Biochemist: Which surface of the target, a universal stress protein from Pseudomonadota, does this 82-residue minibinder cover?

The target is: MYQHIMVPIDGSETSLHAIEHAKAIGKAFGGSVLVLYVIDPYPFTGIGTDLAYGQAQYVAETSEQARDALARARQELEQAGLQVETLSLEGSIVQNTISQVVQERGIDLVVMASHGRSGLEKFLLGSTTDRVLGSVQVPVLVVRRPDDAASADKTD

The starting binder is: MSAEELMELYEEAKERVEELREKDEEEGEILAMYFFLLLVHEYMEAVEEGEDEESIEALYELIEKWAEIYGYKVEYVPKPRR

The predicted pose of the binder on its target:
Amino acid sequence: MYQHIMVPIDGSETSLHAIEHAKAIGKAFGGSVLVLYVIDPYPFTGIGTDLAYGQAQYVAETSEQARDALARARQELEQAGLQVETLSLEGSIVQNTISQVVQERGIDLVVMASHGRSGLEKFLLGSTTDRVLGSVQVPVLVVRRPDDAASADKTD
Amino acid sequence: MSAEELMELYEEAKERVEELREKDEEEGEILAMYFFLLLVHEYMEAVEEGEDEESIEALYELIEKWAEIYGYKVEYVPKPRR
Repeated sequence: MYQHIMVPIDGSETSLHAIEHAKAIGKAFGGSVLVLYVIDPYPFTGIGTDLAYGQAQYVAETSEQARDALARARQELEQAGLQVETLSLEGSIVQNTISQVVQERGIDLVVMASHGRSGLEKFLLGSTTDRVLGSVQVPVLVVRRPDDAASADKTD
Repeated sequence: MSAEELMELYEEAKERVEELREKDEEEGEILAMYFFLLLVHEYMEAVEEGEDEESIEALYELIEKWAEIYGYKVEYVPKPRR
């Protein structure tokens, strides 16, 4: 049980918080951890990019952010003695990419953060979390920071 | 493991979590999450094995109770038919 844990991240501090939980779960159950960063290559999402110029620069910058976030997550999980894999994939429909990897890698638990709190992060994480819950047939643990559970005013 | 044994372990686990949280809040939180995921696993197995509806519903109610106590969000677990 819980031998193949997946953690989707987007580089935000909120998404990386899920790594802390996956670390504890992996140690407790003796499971491996796959950290997945999905890059949405769509340049018209209102992130300040235009047509072909913006898309190429956006993908390059996002790929660098993915590499850095995955490296941080790998280091933390490996320091805890866990078997870790990191994966960066492009996917315009993020929950489909997550579902495909769940099936292909035999994932039996997904660990996700409940909140991205700033700007586009908020919309992507909330939307992604809801869609993943409807797309996969394995448990999805949605983790919240303790102070987020107390009041809506603590969500900025 | 039987539903009765799981319920006894649930109450013992809850006591142990609360004792540990008084000494080390982080370690207690980790233990709470560990027992939560064990409970989720038992529920999923009960559904897959086609156990009786009352046992499955009792396990789901324990999942919800544990999630409420320790601040987990329950939207990720398939709900039993009611």

Structural biologist: A largely hydrophobic patch, formed by the target's helical residues I25, A28 and F29, strand residues L109 and L141, and loop residues M1, Y2 and P139. The binder lays its second helix across it. Every structure and binding outcome here is a prediction from a modeled interface, with nothing measured.

Biochemist: What do the binder replacements M33→A, Y72→H and E75→G do?

Structural biologist: Predicted binding is improved, making this the current lead. In the second helix, A33 keeps the target's L141 but loses I25. On the binder's strand, previously unengaged positions reach the target: H72 meets L141, and G75 grazes L133 and V140. The pose shifts too, bringing binder I30 against target H21 and binder K73 against target L133 and V142. No single replacement can take the credit.

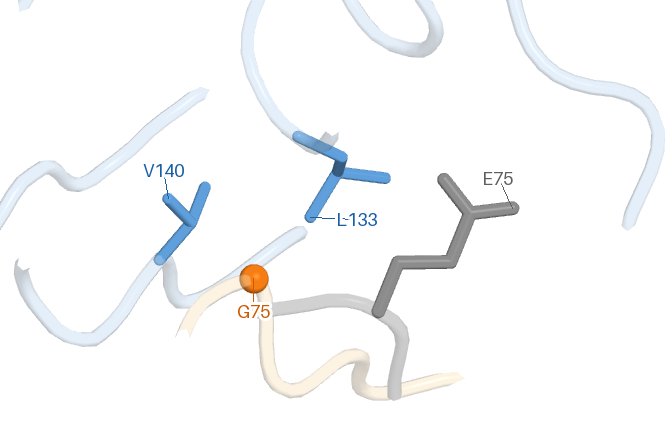
E75→G near target L133 and V140, with the old binder laid onto the new pose, old side chains in gray, new in orange and target residues in blue. Each close-up shows one of several predicted models, with close polar atoms joined by dashes; the text follows the consensus of the predictions, so the two can differ.

Biochemist: What about A33→R with G71→Y?

Structural biologist: Predicted binding is greatly reduced. In the lead, A33 rests on target L141, and the loop residue G71 skims target V142 and R144. The variant has no reliable placement. Either larger side chain might crowd the interface.

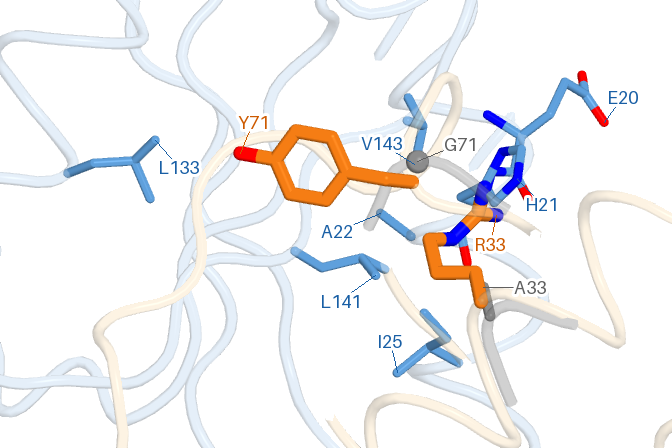
A33→R and G71→Y on the earlier pose, with target H21, I25, L141 and V143.

Biochemist: And E26→A with L37→R?

Structural biologist: The pair is computed to be strongly unfavorable, with no dependable pose. Binder E26 touches target H17 and lies near the like-charged E20, while binder L37 nestles among target Y2, I25, F29, L109 and L141. Putting a charge into that hydrophobic cluster is the likelier problem, though the two helix replacements aren't separated.

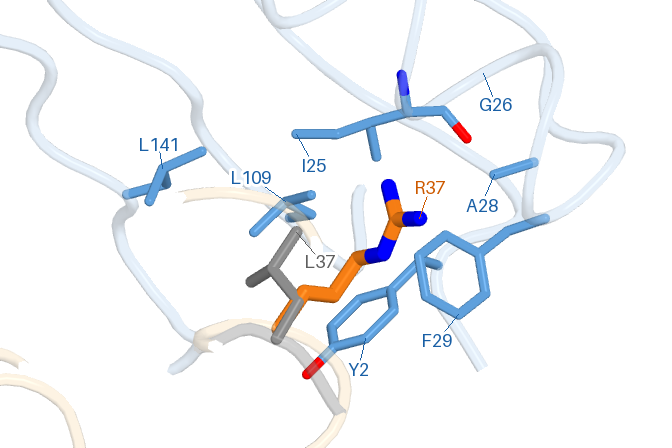
L37→R on the earlier pose, among target Y2, I25, F29, L109 and L141.

Biochemist: How does E25→A fare alone?

Structural biologist: The predicted effect is strongly negative, and the binder's position becomes uncertain. Its E25, in the second helix, only brushes target P146 and A150, so the contacts don't explain so large a loss.

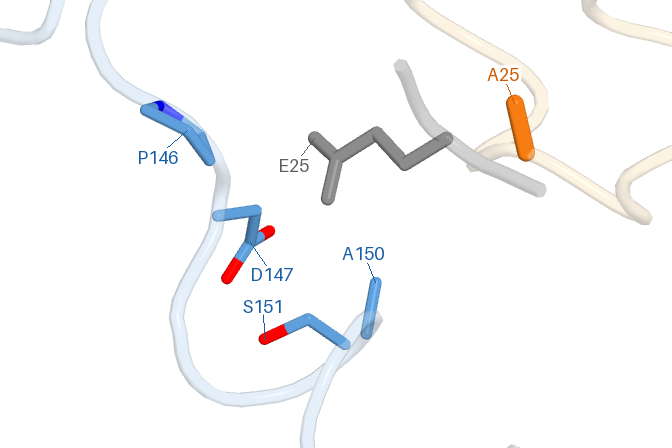
E25→A on the earlier pose, near target P146 and A150.

Biochemist: What happens with K73→D, on the strand?

Structural biologist: Predicted binding is essentially unchanged, so the lead stays. Lysine lies against target L133 and V142, whereas the shorter aspartate keeps only V142. Neither the positive charge nor the extra reach seems essential.

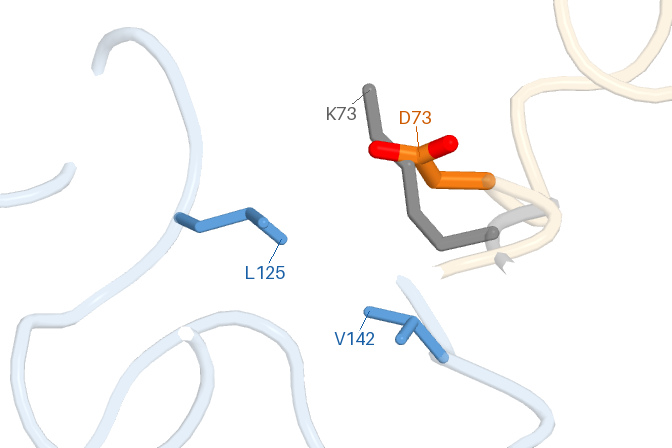
K73→D with target L125 and V142, the old binder laid onto the new pose.

Biochemist: And E26→N together with L38→F?

Structural biologist: This greatly reduces predicted binding and leaves no trustworthy pose. Asparagine would remove a negative charge near target E20, but could also disturb the contact with H17. Binder L38 leans on target F29, where a rigid ring may fit poorly. Either helix replacement could be responsible.

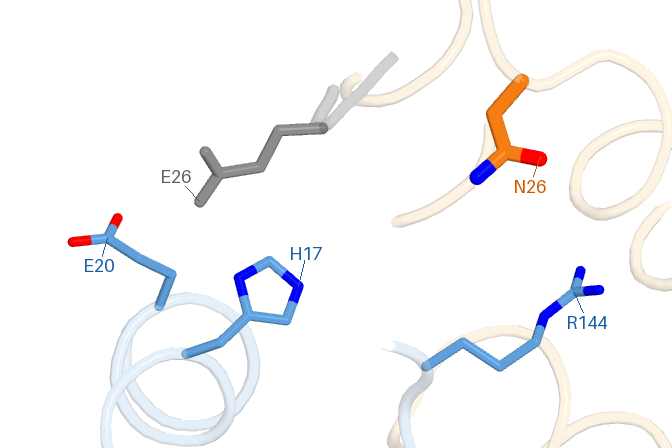
E26→N on the earlier pose, near target H17, E20 and R144.

Biochemist: What comes of Y34→F and Y76→I?

Structural biologist: They are computed to be highly unfavorable. The lead's helical Y34 contacts target A28 and F29, and its loop residue Y76 contacts target Q137 and V138. One loses a hydroxyl and the other trades a ring for a branched chain, but without a credible pose the cause stays open.

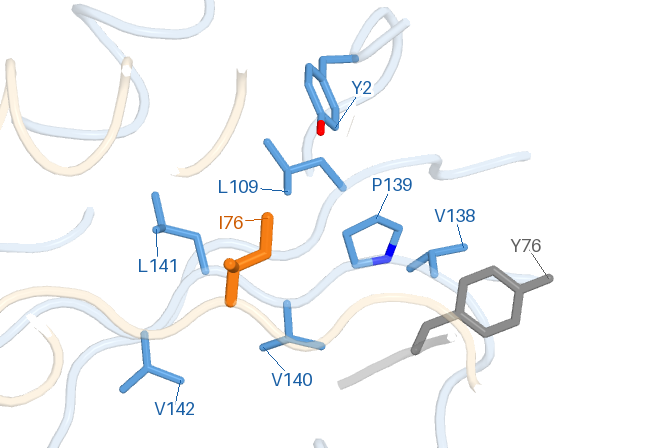
Y76→I on the earlier pose, beside target V138, P139 and V140.

Biochemist: What does G75→M do?

Structural biologist: It leaves predicted binding about the same and isn't kept. Methionine settles against target L133, which glycine hardly reaches, yet this added hydrophobic contact from the strand brings no evident benefit.

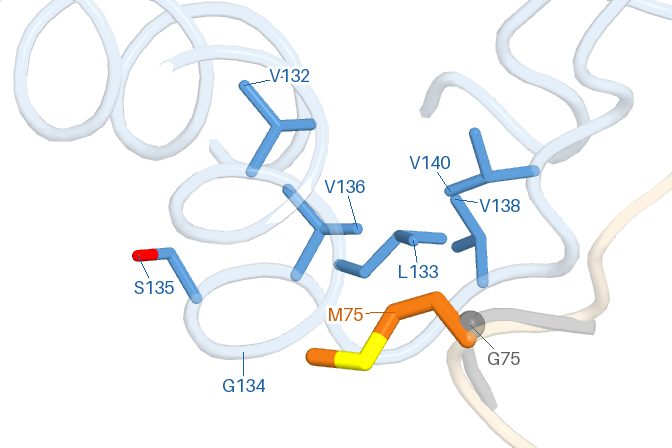
G75→M with target L133, V136 and V140.

Biochemist: How about Y34→L with V77→I?

Structural biologist: The predicted effect is positive, and this becomes the current lead. Binder L34 keeps target A28 and exchanges F29 for I25. Loop position 77 has no persistent contact before or after. That suggests leucine suits the target's nonpolar helix face, although I77 may contribute indirectly.

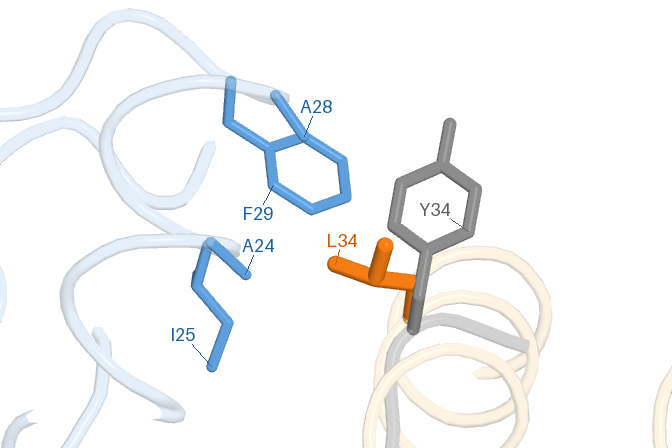
Y34→L beside target A24, I25, A28 and F29.

Biochemist: And K73→E with Y76→G?

Structural biologist: Predicted binding is improved, and both carry forward. Binder E73 still touches target V142 and now forms a backbone-to-backbone hydrogen bond with it. Binder G76 gives up tyrosine's contact with target Q137 for light touches on L133 and V136 through P139. A flexible glycine may let the strands pair more closely, but its share isn't isolated.

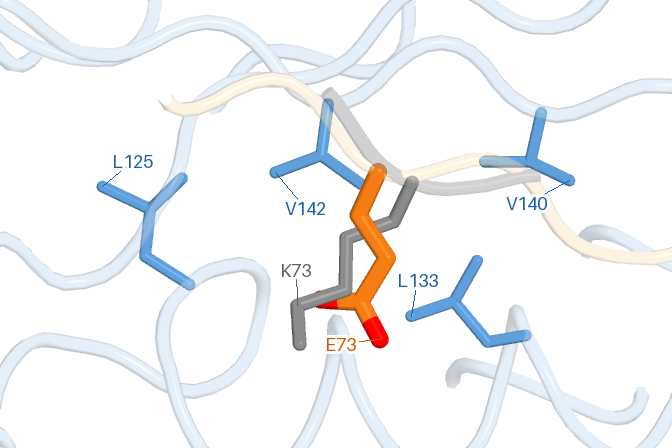
K73→E with target L133, V140 and V142.

Biochemist: What about E29→W, L38→W and E73→Y together?

Structural biologist: The predicted effect is roughly neutral, so the lead stands. In the helix, W29 loses glutamate's contact with target H21, and W38 meets target F29 only lightly. Binder Y73 adds target L133 and retains the backbone bond to V142, which therefore doesn't require glutamate. Gains and losses may cancel.

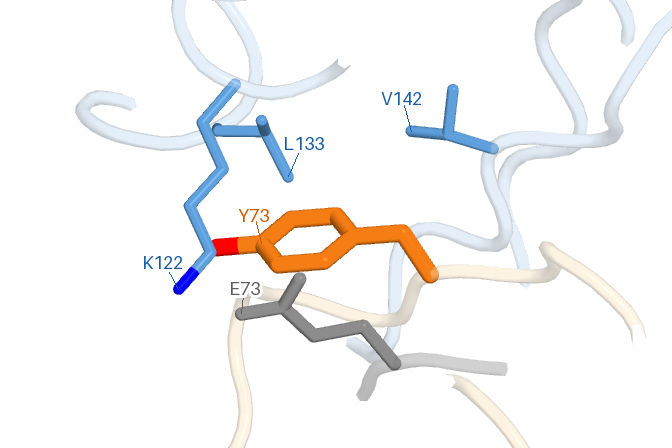
E73→Y near target K122, L133 and V142.

Biochemist: How does the variant with E25→D and L37→G compare?

Structural biologist: Its predicted binding is sharply reduced, with no well-defined pose. Glycine removes the side chain that fills the space among target Y2, I25, F29, L109 and L141, and may loosen the helix. Still, binder E25, which just grazes target P146, is sensitive on its own, so both could matter.

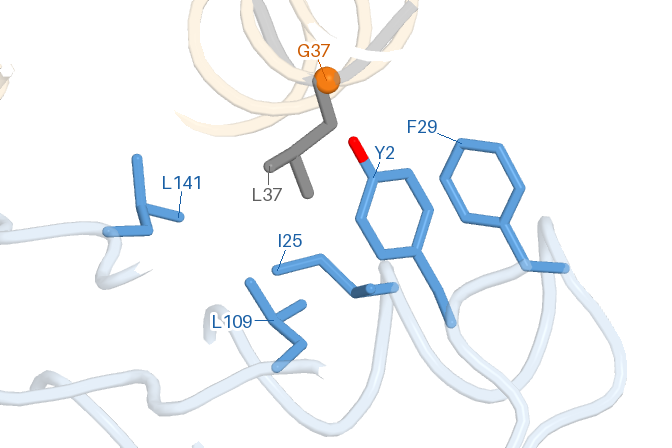
L37→G on the earlier pose, among target Y2, I25, F29, L109 and L141.

Biochemist: And A33→Q with I77→W?

Structural biologist: That combination is computed to be very unfavorable and can't be placed reliably. In the current lead, A33 lightly touches target H21 and L141, and I77 now rests on target P139. Both replacements add bulk, perhaps more than these sites accommodate.

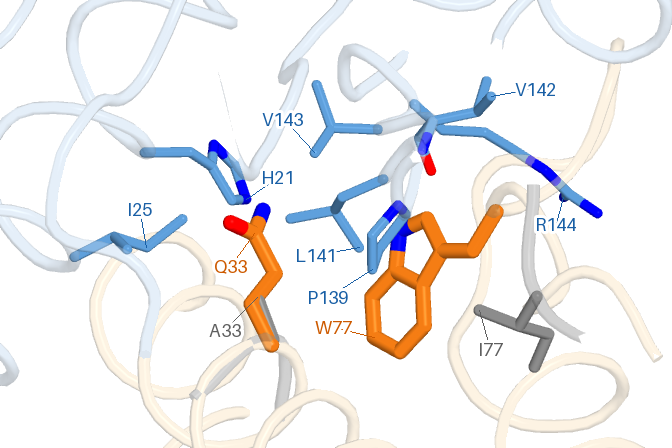
A33→Q and I77→W on the earlier pose, with target H21, I25, P139 and L141.

Biochemist: What do H72→L and V74→I do on the strand?

Structural biologist: They improve predicted binding and give a new lead. Where valine meets only target P139, I74 spans P139, V140 and L141. Binder L72 merely skims target L141 and V142, whereas histidine sits firmly on L141, and binder V40 loses target P139. Isoleucine's wider hydrophobic coverage plausibly outweighs those losses, though neither replacement appears alone.

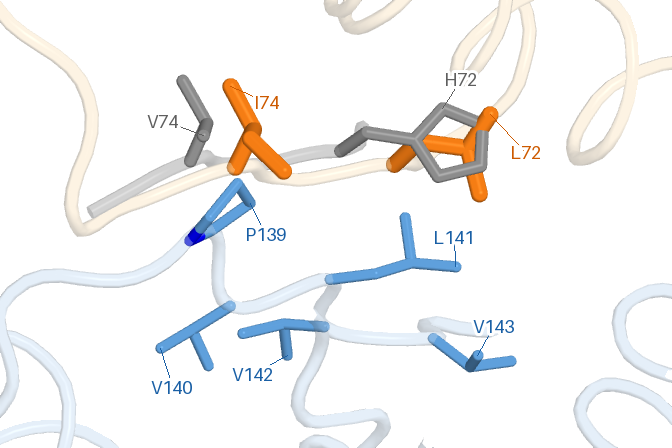
H72→L and V74→I along target P139 through V143.

Biochemist: What about A67→G, in the third helix?

Structural biologist: It is computed to be favorable and joins the lead. Neither residue makes a lasting target contact, but binder L72 now sits against target L141 and V143. The effect looks indirect: removing a methyl group may let the nearby strand settle.

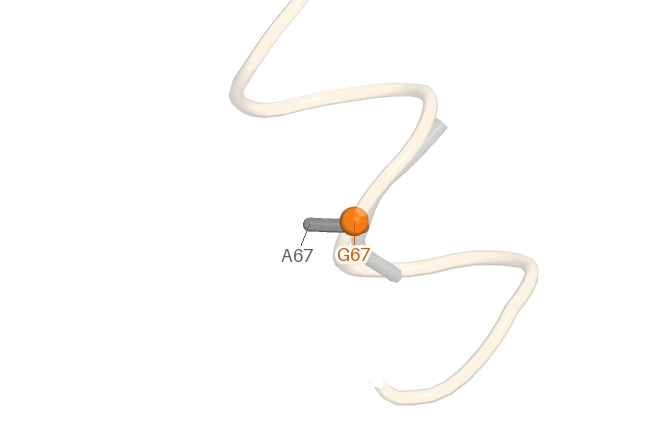
A67→G, with no target residue close enough to be drawn.

Biochemist: And E51→S with G75→L?

Structural biologist: Predicted binding is about unchanged, and neither is kept. Loop position 51 has no stable target contact either way. Binder L75 adds contacts with target R131 and V140 and preserves the backbone hydrogen bond that glycine now makes to V140. As with methionine, a larger side chain seems to add little.

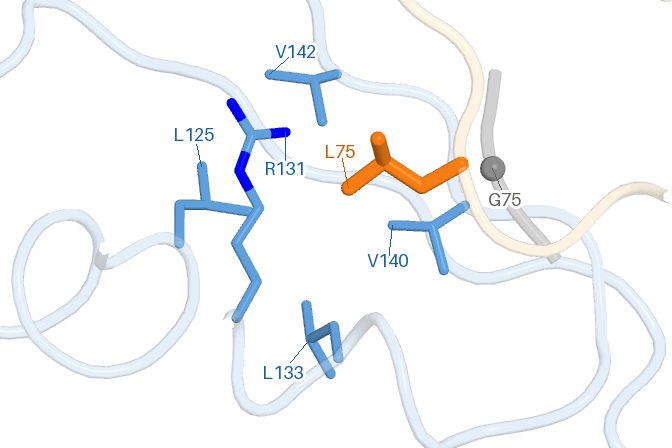
G75→L near target R131, L133 and V140.

Biochemist: What does I74→Y do?

Structural biologist: The predicted effect is negative, so isoleucine stays. Its close fit against target P139, V140 and L141 gives way to glancing contacts with L133 and V140. The long aromatic side chain probably fits this stretch less well than a compact, branched one.

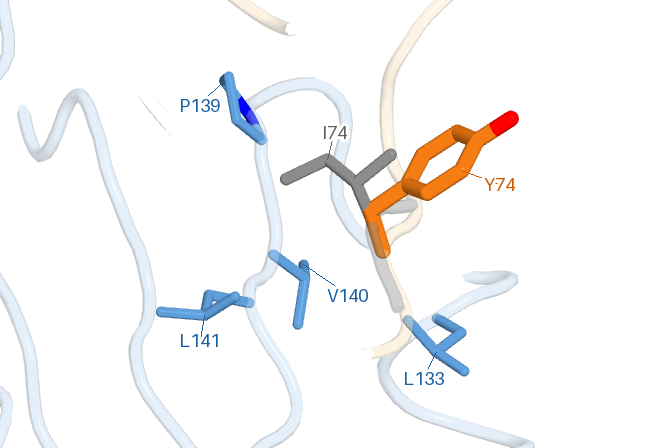
I74→Y with target L133, P139, V140 and L141.

Biochemist: Which design comes out best overall?

Structural biologist: The current lead, with predicted binding greatly improved over the start. It carries M33→A, Y34→L, A67→G, Y72→L, K73→E, V74→I, E75→G, Y76→G and V77→I.

Its sequence is: MSAEELMELYEEAKERVEELREKDEEEGEILAALFFLLLVHEYMEAVEEGEDEESIEALYELIEKWGEIYGLEIGGIPKPRR

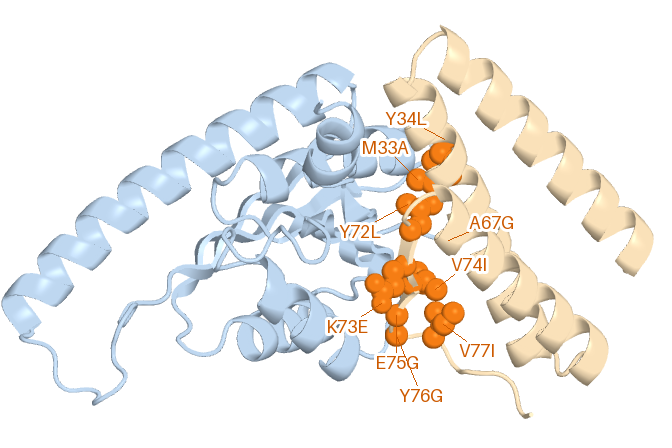
The whole final complex, with the target pale blue, the binder pale orange and side chains that differ from the start as orange spheres.

Biochemist: So what does this target want from a binder?

Structural biologist: The predictions favor a hydrophobic helix face beside a paired strand. On the helix, L37 fills the cluster around target I25, F29, L109 and L141, and both L37 and H41 hydrogen-bond to target Y2. Nonpolar L34, F36, L38 and M44 surround them, with a small alanine at 33.

Along the strand, the backbones of binder G71, E73 and G75 bond to target R144, V142 and V140, respectively. Aliphatic L72, I74 and I77 cover the target's P139 to V143 stretch. Binder E73 also forms a salt bridge with target R144, although positions 73 and 75 tolerate varied side chains. Glycine is favored at 67 and, less certainly, at 76.

The predictions argue against tyrosine at binder position 74 and, for unclear reasons, against replacing its E25. On the weaker evidence of combined replacements, they also favor keeping E26, avoiding charge or glycine at 37, and avoiding added bulk at 33, 71 and 77.